The starting design was a 116-residue nanobody against a DUF2007 domain-containing protein from Alphaproteobacteria.

Target sequence: MIEVHRTNDPVEMSFVQAVLKEAGIKTFVTDDQTSSLYGGSLKQLRPRLMVADDDAEEAKRLLKEAFAEIAKSEGA

Starting nanobody: EVQLVESGGGLVQPGRSLTLSCAASGFTSSTYLMGWYRQAPGKQRELVAAIAGRIIAYADSVKGRFTISRDNAKNSIYLQMNSLRPEDTALYYCAAHSFRRSVSYWGQGTQVTVSS

Here is the predicted structure of the unmutated complex.
Amino acid sequence: MIEVHRTNDPVEMSFVQAVLKEAGIKTFVTDDQTSSLYGGSLKQLRPRLMVADDDAEEAKRLLKEAFAEIAKSEGA
Amino acid sequence: EVQLVESGGGLVQPGRSLTLSCAASGFTSSTYLMGWYRQAPGKQRELVAAIAGRIIAYADSVKGRFTISRDNAKNSIYLQMNSLRPEDTALYYCAAHSFRRSVSYWGQGTQVTVSS
Repeated sequence: MIEVHRTNDPVEMSFVQAVLKEAGIKTFVTDDQTSSLYGGSLKQLRPRLMVADDDAEEAKRLLKEAFAEIAKSEGA
Repeated sequence: EVQLVESGGGLVQPGRSLTLSCAASGFTSSTYLMGWYRQAPGKQRELVAAIAGRIIAYADSVKGRFTISRDNAKNSIYLQMNSLRPEDTALYYCAAHSFRRSVSYWGQGTQVTVSS
């Protein structure tokens, strides 16, 4: 399993998962809720988006293209 | 001040249609990731549809039935929901995300109930 993205933001995480799923890439999130009662000291276990080793290059490419498109929109 | 205001929810029979609206203010929605999420009782909030620039993505359970769209003149996004099923019953939220700032905003939600 290879990490291809990491974020604490559930909107960002769900979006990147959906992008990869559209391409037929199965995704796994190791931990989307690791915070204890107050969250601070347990933030070491941040949500990671994982894919199979064989999918890692394509997943990284797809996410890079998606973020480039988004950057054009935010940079305009 | 960033605000997202959902509308269009209601009680409908299975097989019918609804259109949800999300009016954005305090930012230009066309430069953000905008999305619809839903949460049924006892379940986690899940993505329904998202739009960012030219990229559109849907949850598998709604593909072919739901359509997300954007009207930049009204600074709004919409969710056209066709062929509604009881399992679509949920509180539907509008969300906006700035990748540059790493921050998300949420609306209050609008209830959709599909029942006989």

Numbering is sequential along each chain, not by an antibody scheme. All structures and outcomes here were predicted rather than measured, and real binding may differ.

The nanobody sat across a mostly helical surface. Its Leu33, Ala50, Ala52, Ile55 and Phe99 gathered around target Phe15, while its framework Tyr37 and Trp106 lay against target Val11. Binder Asp60 and Lys63 formed salt bridges with target Lys21 and Glu22. Each variant below was compared with the reference, the best design up to that point.

## Variant 1

Gly53Ala + Val103Glu changed a CDR2 glycine that grazed target Glu69 and Ser73 and a CDR3 valine that grazed target Asp9. The modelled interaction got stronger, and this became the reference. Ala53 packed against target Glu69, while Glu103 stayed peripheral and binder Thr31 loosened from target Ser73. The added methyl may explain the gain, though neither substitution was tested alone.

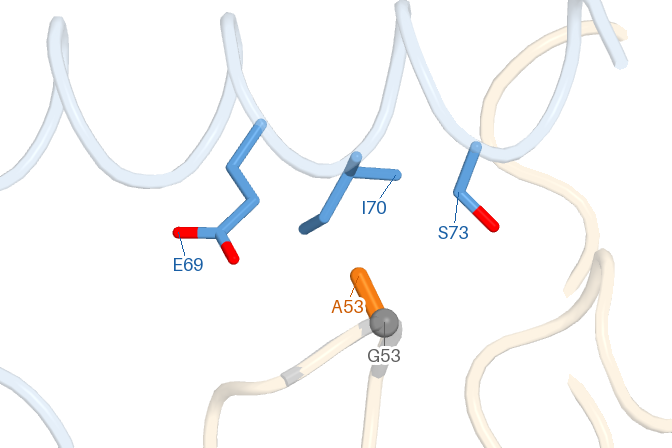
Gly53Ala is shown with the old residue in gray, the new in orange, and target Glu69, Ile70 and Ser73 in blue. Only one of the repeated predictions is pictured each time, with dashes for its possible hydrogen bonds; the text goes by what most predictions agree on, which may be fewer bonds.

## Variant 2

Ser30Asp + Phe99Ala replaced a CDR1 serine whose backbone hydrogen-bonded to target Ser73 and a CDR3 ring resting on target Glu12, Phe15, Phe67 and Ile70. The calculation disfavored the pair. Asp30 only brushed target Glu74 and Ala99 made no lasting contact, so lost hydrophobic packing was a likely cost.

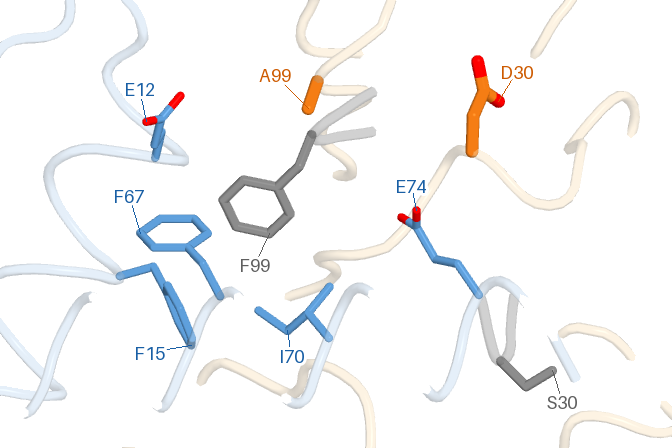
Ser30Asp + Phe99Ala is shown with target Glu12, Phe15, Phe67, Ile70 and Glu74.

## Variant 3

Thr31Ser + Arg54Lys altered a CDR1 threonine skimming target Ser73 and Glu74 and a CDR2 arginine lying against target Glu69. The predicted effect was neutral, and the reference stayed. Ser31 remained marginal, and Lys54 kept the packing and formed a salt bridge with Glu69, consistent with conservative changes.

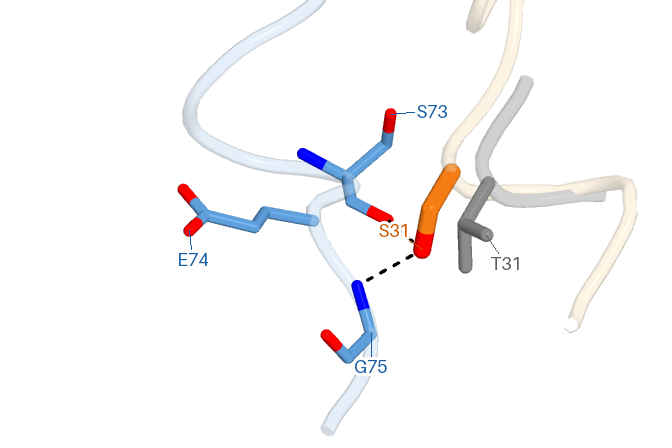
Thr31Ser appears beside target Ser73, Glu74 and Gly75.

## Variant 4

Ala53Phe + Phe99Leu enlarged the alanine against target Glu69 and removed the ring against target Phe15, Phe67 and Ile70. This was predicted to be very harmful. The nanobody could not be placed reliably, so crowding at position 53 and poorer filling at 99 are only possibilities.

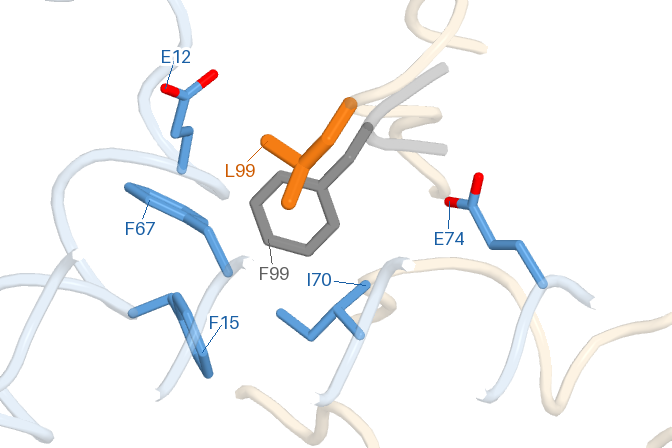
Phe99Leu is drawn with target Glu12, Phe15, Phe67 and Ile70.

## Variant 5

Thr31Pro + Ser104Asp changed the threonine near target Ser73 and a CDR3 serine that hydrogen-bonded to target Asp9 and touched Val11. The modelled interaction weakened. Asp104 put a negative charge beside Asp9, suggesting repulsion. Pro31 had no stable contact, and the backbone of binder Tyr58 lost its hydrogen bond to target Glu22.

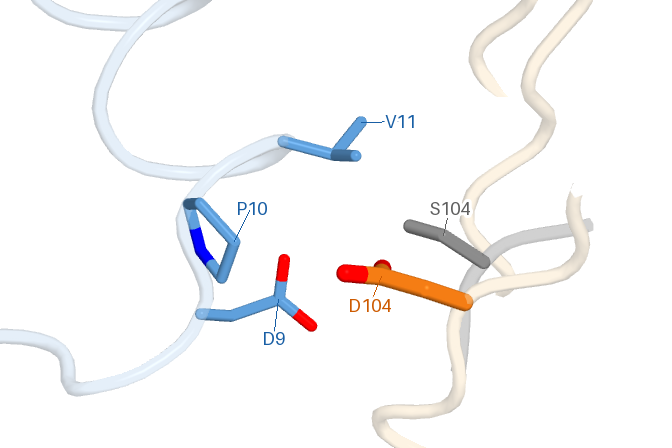
Ser104Asp is shown near target Asp9, Pro10 and Val11.

## Variant 6

Arg54Asn + Arg100Lys replaced the arginine against target Glu69 and a CDR3 arginine that packed against target Glu74 and hydrogen-bonded to its backbone. The pair was predicted to be harmless but was not kept. Asn54 hardly reached Glu69, while Lys100 bonded to Glu74 through its own backbone. Neither arginine seemed essential.

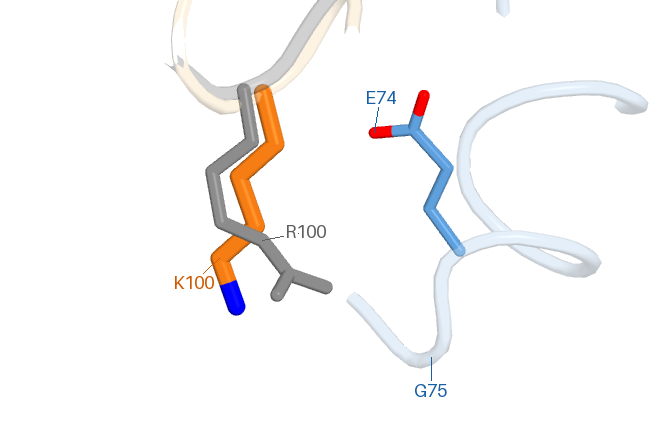
Arg100Lys appears with target Glu74 and Gly75.

## Variant 7

Ile55Asn + Phe99Tyr added polarity at a CDR2 isoleucine touching target Phe15 and Ala66 and at the ring touching target Glu12, Phe15, Phe67 and Ile70. The predicted effect was negative. Asn55 retained only Phe15, and Tyr99 packed only against Phe67, with a backbone hydrogen bond to target Glu74. Polar groups probably suited this hydrophobic patch poorly.

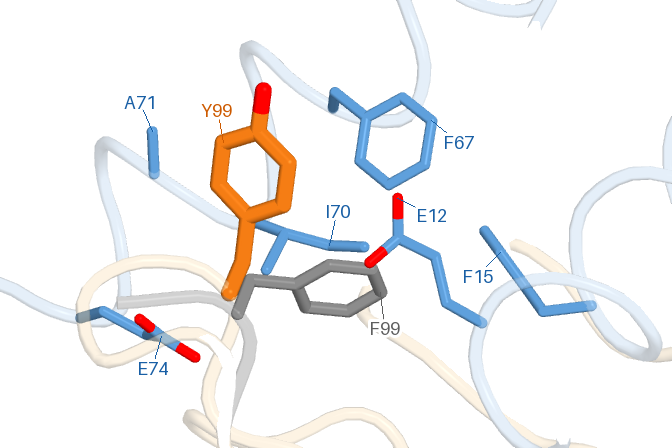
Phe99Tyr is shown among target Glu12, Phe15, Phe67, Ile70 and Glu74.

## Variant 8

Ala52Tyr + His97Arg changed a CDR2 alanine against target Phe15 and Ile70 and a CDR3 histidine that touched target Val11 and hydrogen-bonded to Asp9 and Glu12. The calculation strongly disfavored it and gave no dependable arrangement of the complex. Although arginine complements acidic residues, one or both side chains may have been too large.

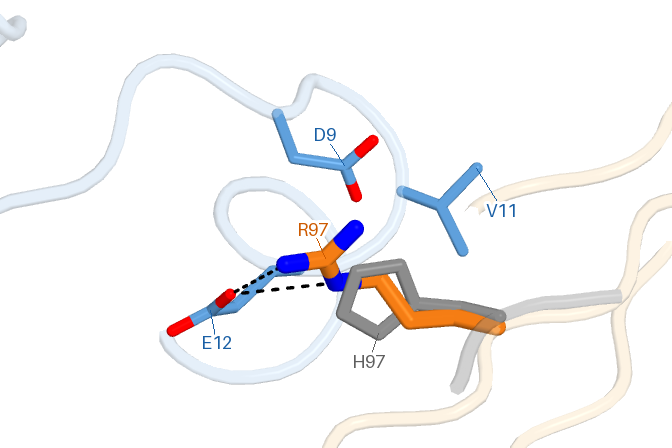
His97Arg is drawn with target Asp9, Val11 and Glu12.

## Variant 9

Thr31Arg + Phe99Val lengthened the residue skimming target Ser73 and shrank the one covering the target's hydrophobic patch. It was expected to hurt. Arg31 packed against Ser73, and Val99 held target Phe67 and Ile70 but missed Glu12 and Phe15. Valine probably filled the space less well than a ring.

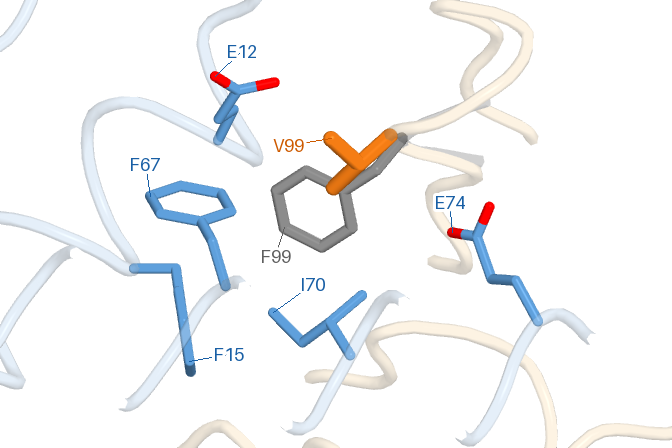
Phe99Val appears with target Glu12, Phe15, Phe67 and Ile70.

## Variant 10

Ile55Val + Arg100Tyr trimmed the isoleucine on target Phe15 and Ala66 and replaced the arginine on target Glu74. The modelled interaction got weaker. Val55 kept both partners, Tyr100 met Glu74 only through a backbone hydrogen bond, and binder Ser104 slipped off target Val11. Small packing losses may have added up.

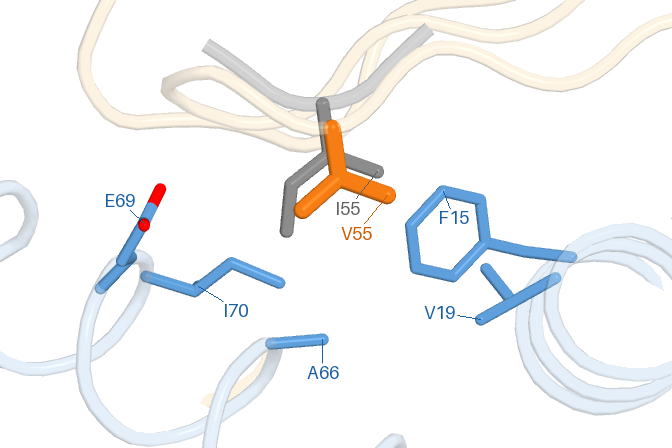
Ile55Val is shown with target Phe15, Val19, Ala66, Glu69 and Ile70.

## Variant 11

Ala57Val + His97Tyr enlarged a CDR2 alanine touching only target Ala18 and the histidine over target Asp9, Val11 and Glu12. The calculation favored this variant, which became the reference. Val57 reached target Phe15, Ala18, Val19 and Glu22, while Tyr97 kept the histidine's packing and its hydrogen bond to Glu12. Broader nonpolar coverage plausibly outweighed losses elsewhere, though the credit cannot be divided.

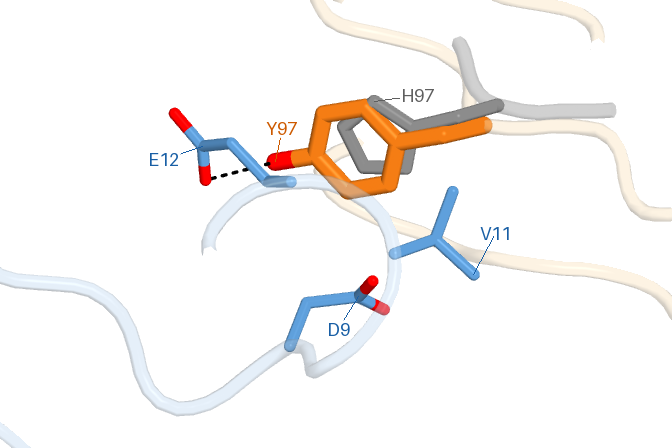
His97Tyr appears beside target Asp9, Val11 and Glu12.

## Variant 12

Ser29Val + Tyr32Trp changed two CDR1 residues with no lasting hold on the target. The predicted effect was positive, and both were carried into the reference. Neither new side chain engaged the target, although binder Phe99 regained target Glu12. The contacts do not clearly explain the gain.

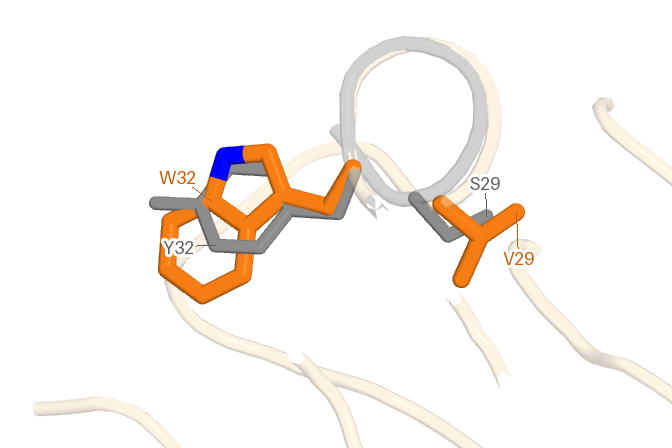
Ser29Val + Tyr32Trp is shown with no target residue close enough to draw.

## Variant 13

Val57Tyr + Tyr97Leu replaced the valine spanning target Phe15, Ala18, Val19 and Glu22 and the tyrosine over target Asp9, Val11 and Glu12. The modelled interaction became much weaker. Tyr57 touched only Ala18, and Leu97 lost Asp9 and the hydrogen bond to Glu12. A ring may have been too bulky at 57, while leucine lacked a polar group at 97.

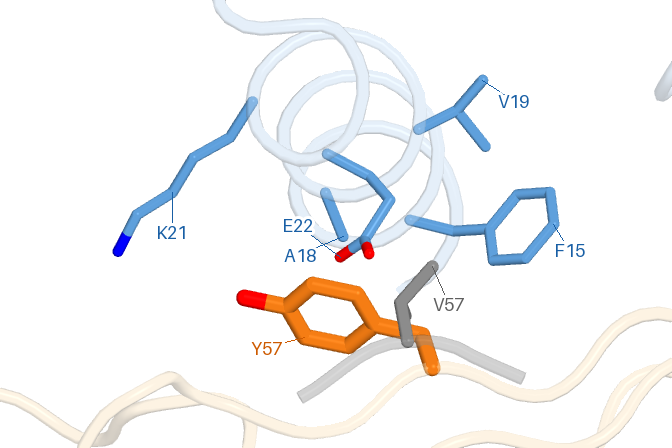
Val57Tyr is drawn with target Phe15, Ala18, Val19 and Glu22.

## Variant 14

Thr31Lys + Arg54Tyr changed the threonine near target Ser73 and Glu74 and the arginine now salt-bridged to target Glu69. The prediction was essentially unchanged, and the reference stood. Both new residues only grazed the target, suggesting that this salt bridge contributed little.

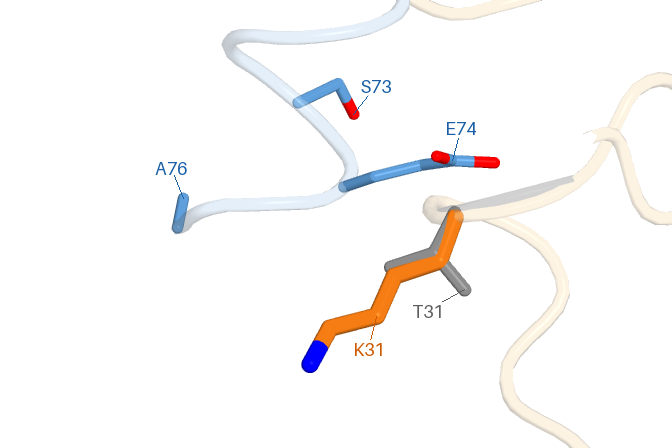
Thr31Lys appears near target Ser73, Glu74 and Ala76.

## Variant 15

Leu33Trp + Ala52Val enlarged a CDR1 leucine on target Val11 and Phe15 and the alanine on target Phe15 and Ile70. It was expected to hurt badly. Trp33 reached target Phe15, Val16, Ala66, Phe67 and Ile70, and Val52 traded Ile70 for Val19, but binder Tyr37 lost its hydrogen bonds to target Val11 and Ser14. The added bulk probably shifted the framework out of position.

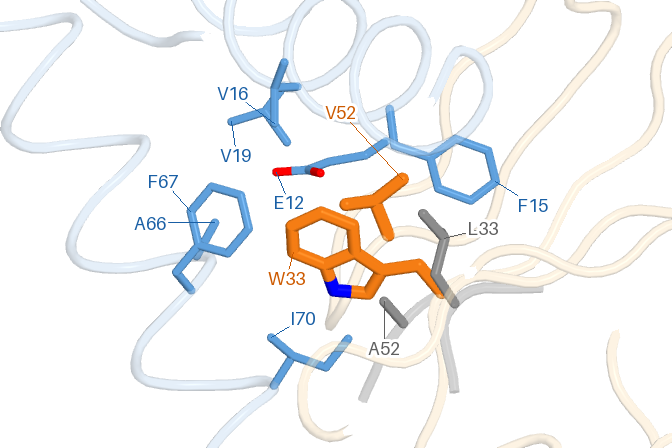
Leu33Trp + Ala52Val is shown with target Phe15, Val16, Val19, Ala66, Phe67 and Ile70.

## Variant 16

Ala52Gly + Tyr97His removed the methyl against target Phe15 and Ile70 and reverted the tyrosine bonded to target Glu12. This was predicted to be harmful. His97 recovered its original contacts, but Gly52 left Phe15 and scarcely met Ile70, and binder Leu33 and Ile55 also lost some packing. A looser hydrophobic center may have contributed.

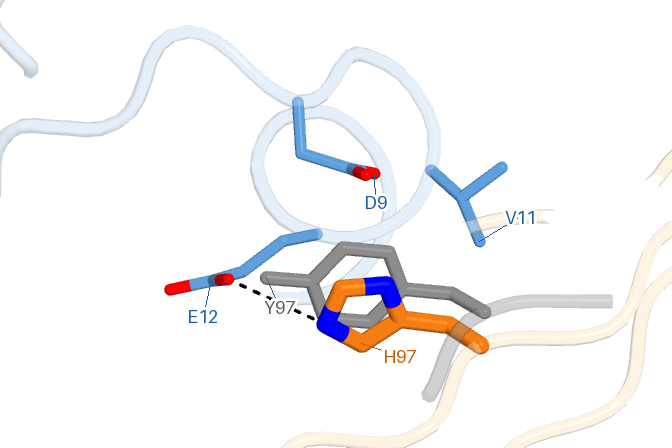
Tyr97His is drawn beside target Asp9, Val11 and Glu12.

## Variant 17

Phe99Pro + Ser104Lys replaced the ring on target Glu12, Phe67 and Ile70 and the serine hydrogen-bonded to target Asp9. The predicted effect was strongly negative, and no reliable placement emerged. Proline may have distorted CDR3 as well as removing the ring, and lysine may not have fitted despite its complementary charge.

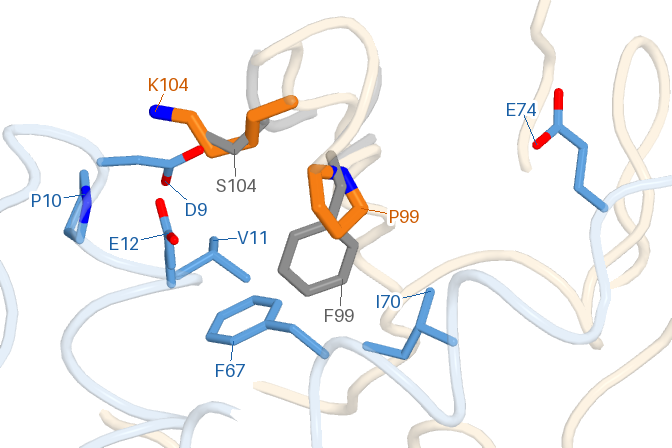
Phe99Pro + Ser104Lys appears with target Asp9, Val11, Glu12, Phe67 and Ile70.

## Variant 18

Thr28Pro + Arg101Glu altered CDR1 and CDR3 residues that lacked stable target contacts. The calculation was indifferent, and the pair was not kept. Both new residues stayed off the interface, which probably explains the tolerance.

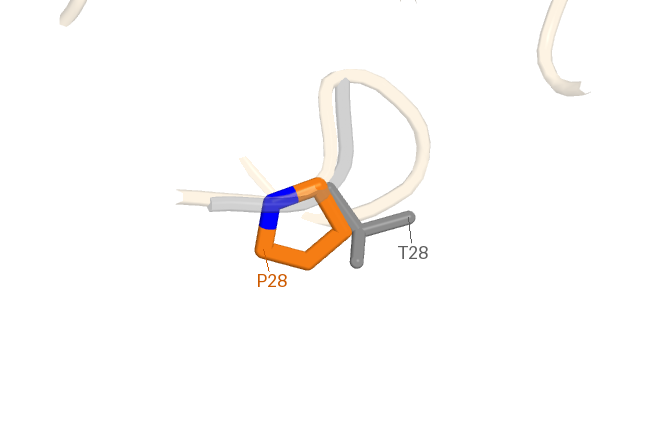
Thr28Pro is shown with no target residue near enough to draw.

## The resulting design

The best design was variant 12: EVQLVESGGGLVQPGRSLTLSCAASGFTVSTWLMGWYRQAPGKQRELVAAIAARIIVYADSVKGRFTISRDNAKNSIYLQMNSLRPEDTALYYCAAYSFRRSESYWGQGTQVTVSS

It carried Ser29Val + Tyr32Trp + Gly53Ala + Ala57Val + His97Tyr + Val103Glu. Its modelled interaction was far stronger than the starting design's, and its interface was predicted with moderate confidence.

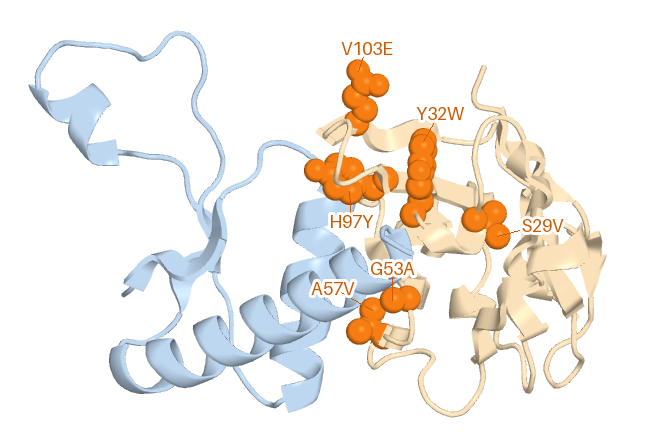
The final complex is shown with the target in pale blue, the binder in pale orange and the substituted side chains as orange spheres.

## What the predictions favor

Because substitutions came in pairs, preferences at single positions are inferences. The predictions favor a closely fitted nonpolar surface around target Phe15, Val19, Phe67 and Ile70: binder Leu33, Ile55 and Val57, small alanines at 52 and 53, and Phe99. Every variant that replaced Phe99 was disfavored.

Around target Asp9, Val11, Glu12 and Ser14, they favor packing combined with hydrogen bonds, supplied by binder Tyr97, a small neutral Ser104, and undisturbed framework Tyr37 and Trp106. The salt bridges from binder Asp60 and Lys63 were present in the final design, but those positions were never varied. Binder positions 28, 31, 54 and 101 tolerated some change.

The changes to avoid appear to be large rings at binder positions 33, 52, 53 and 57, smaller or more polar side chains at 55 and 99, glycine at 52, and a negative charge at 104 beside target Asp9.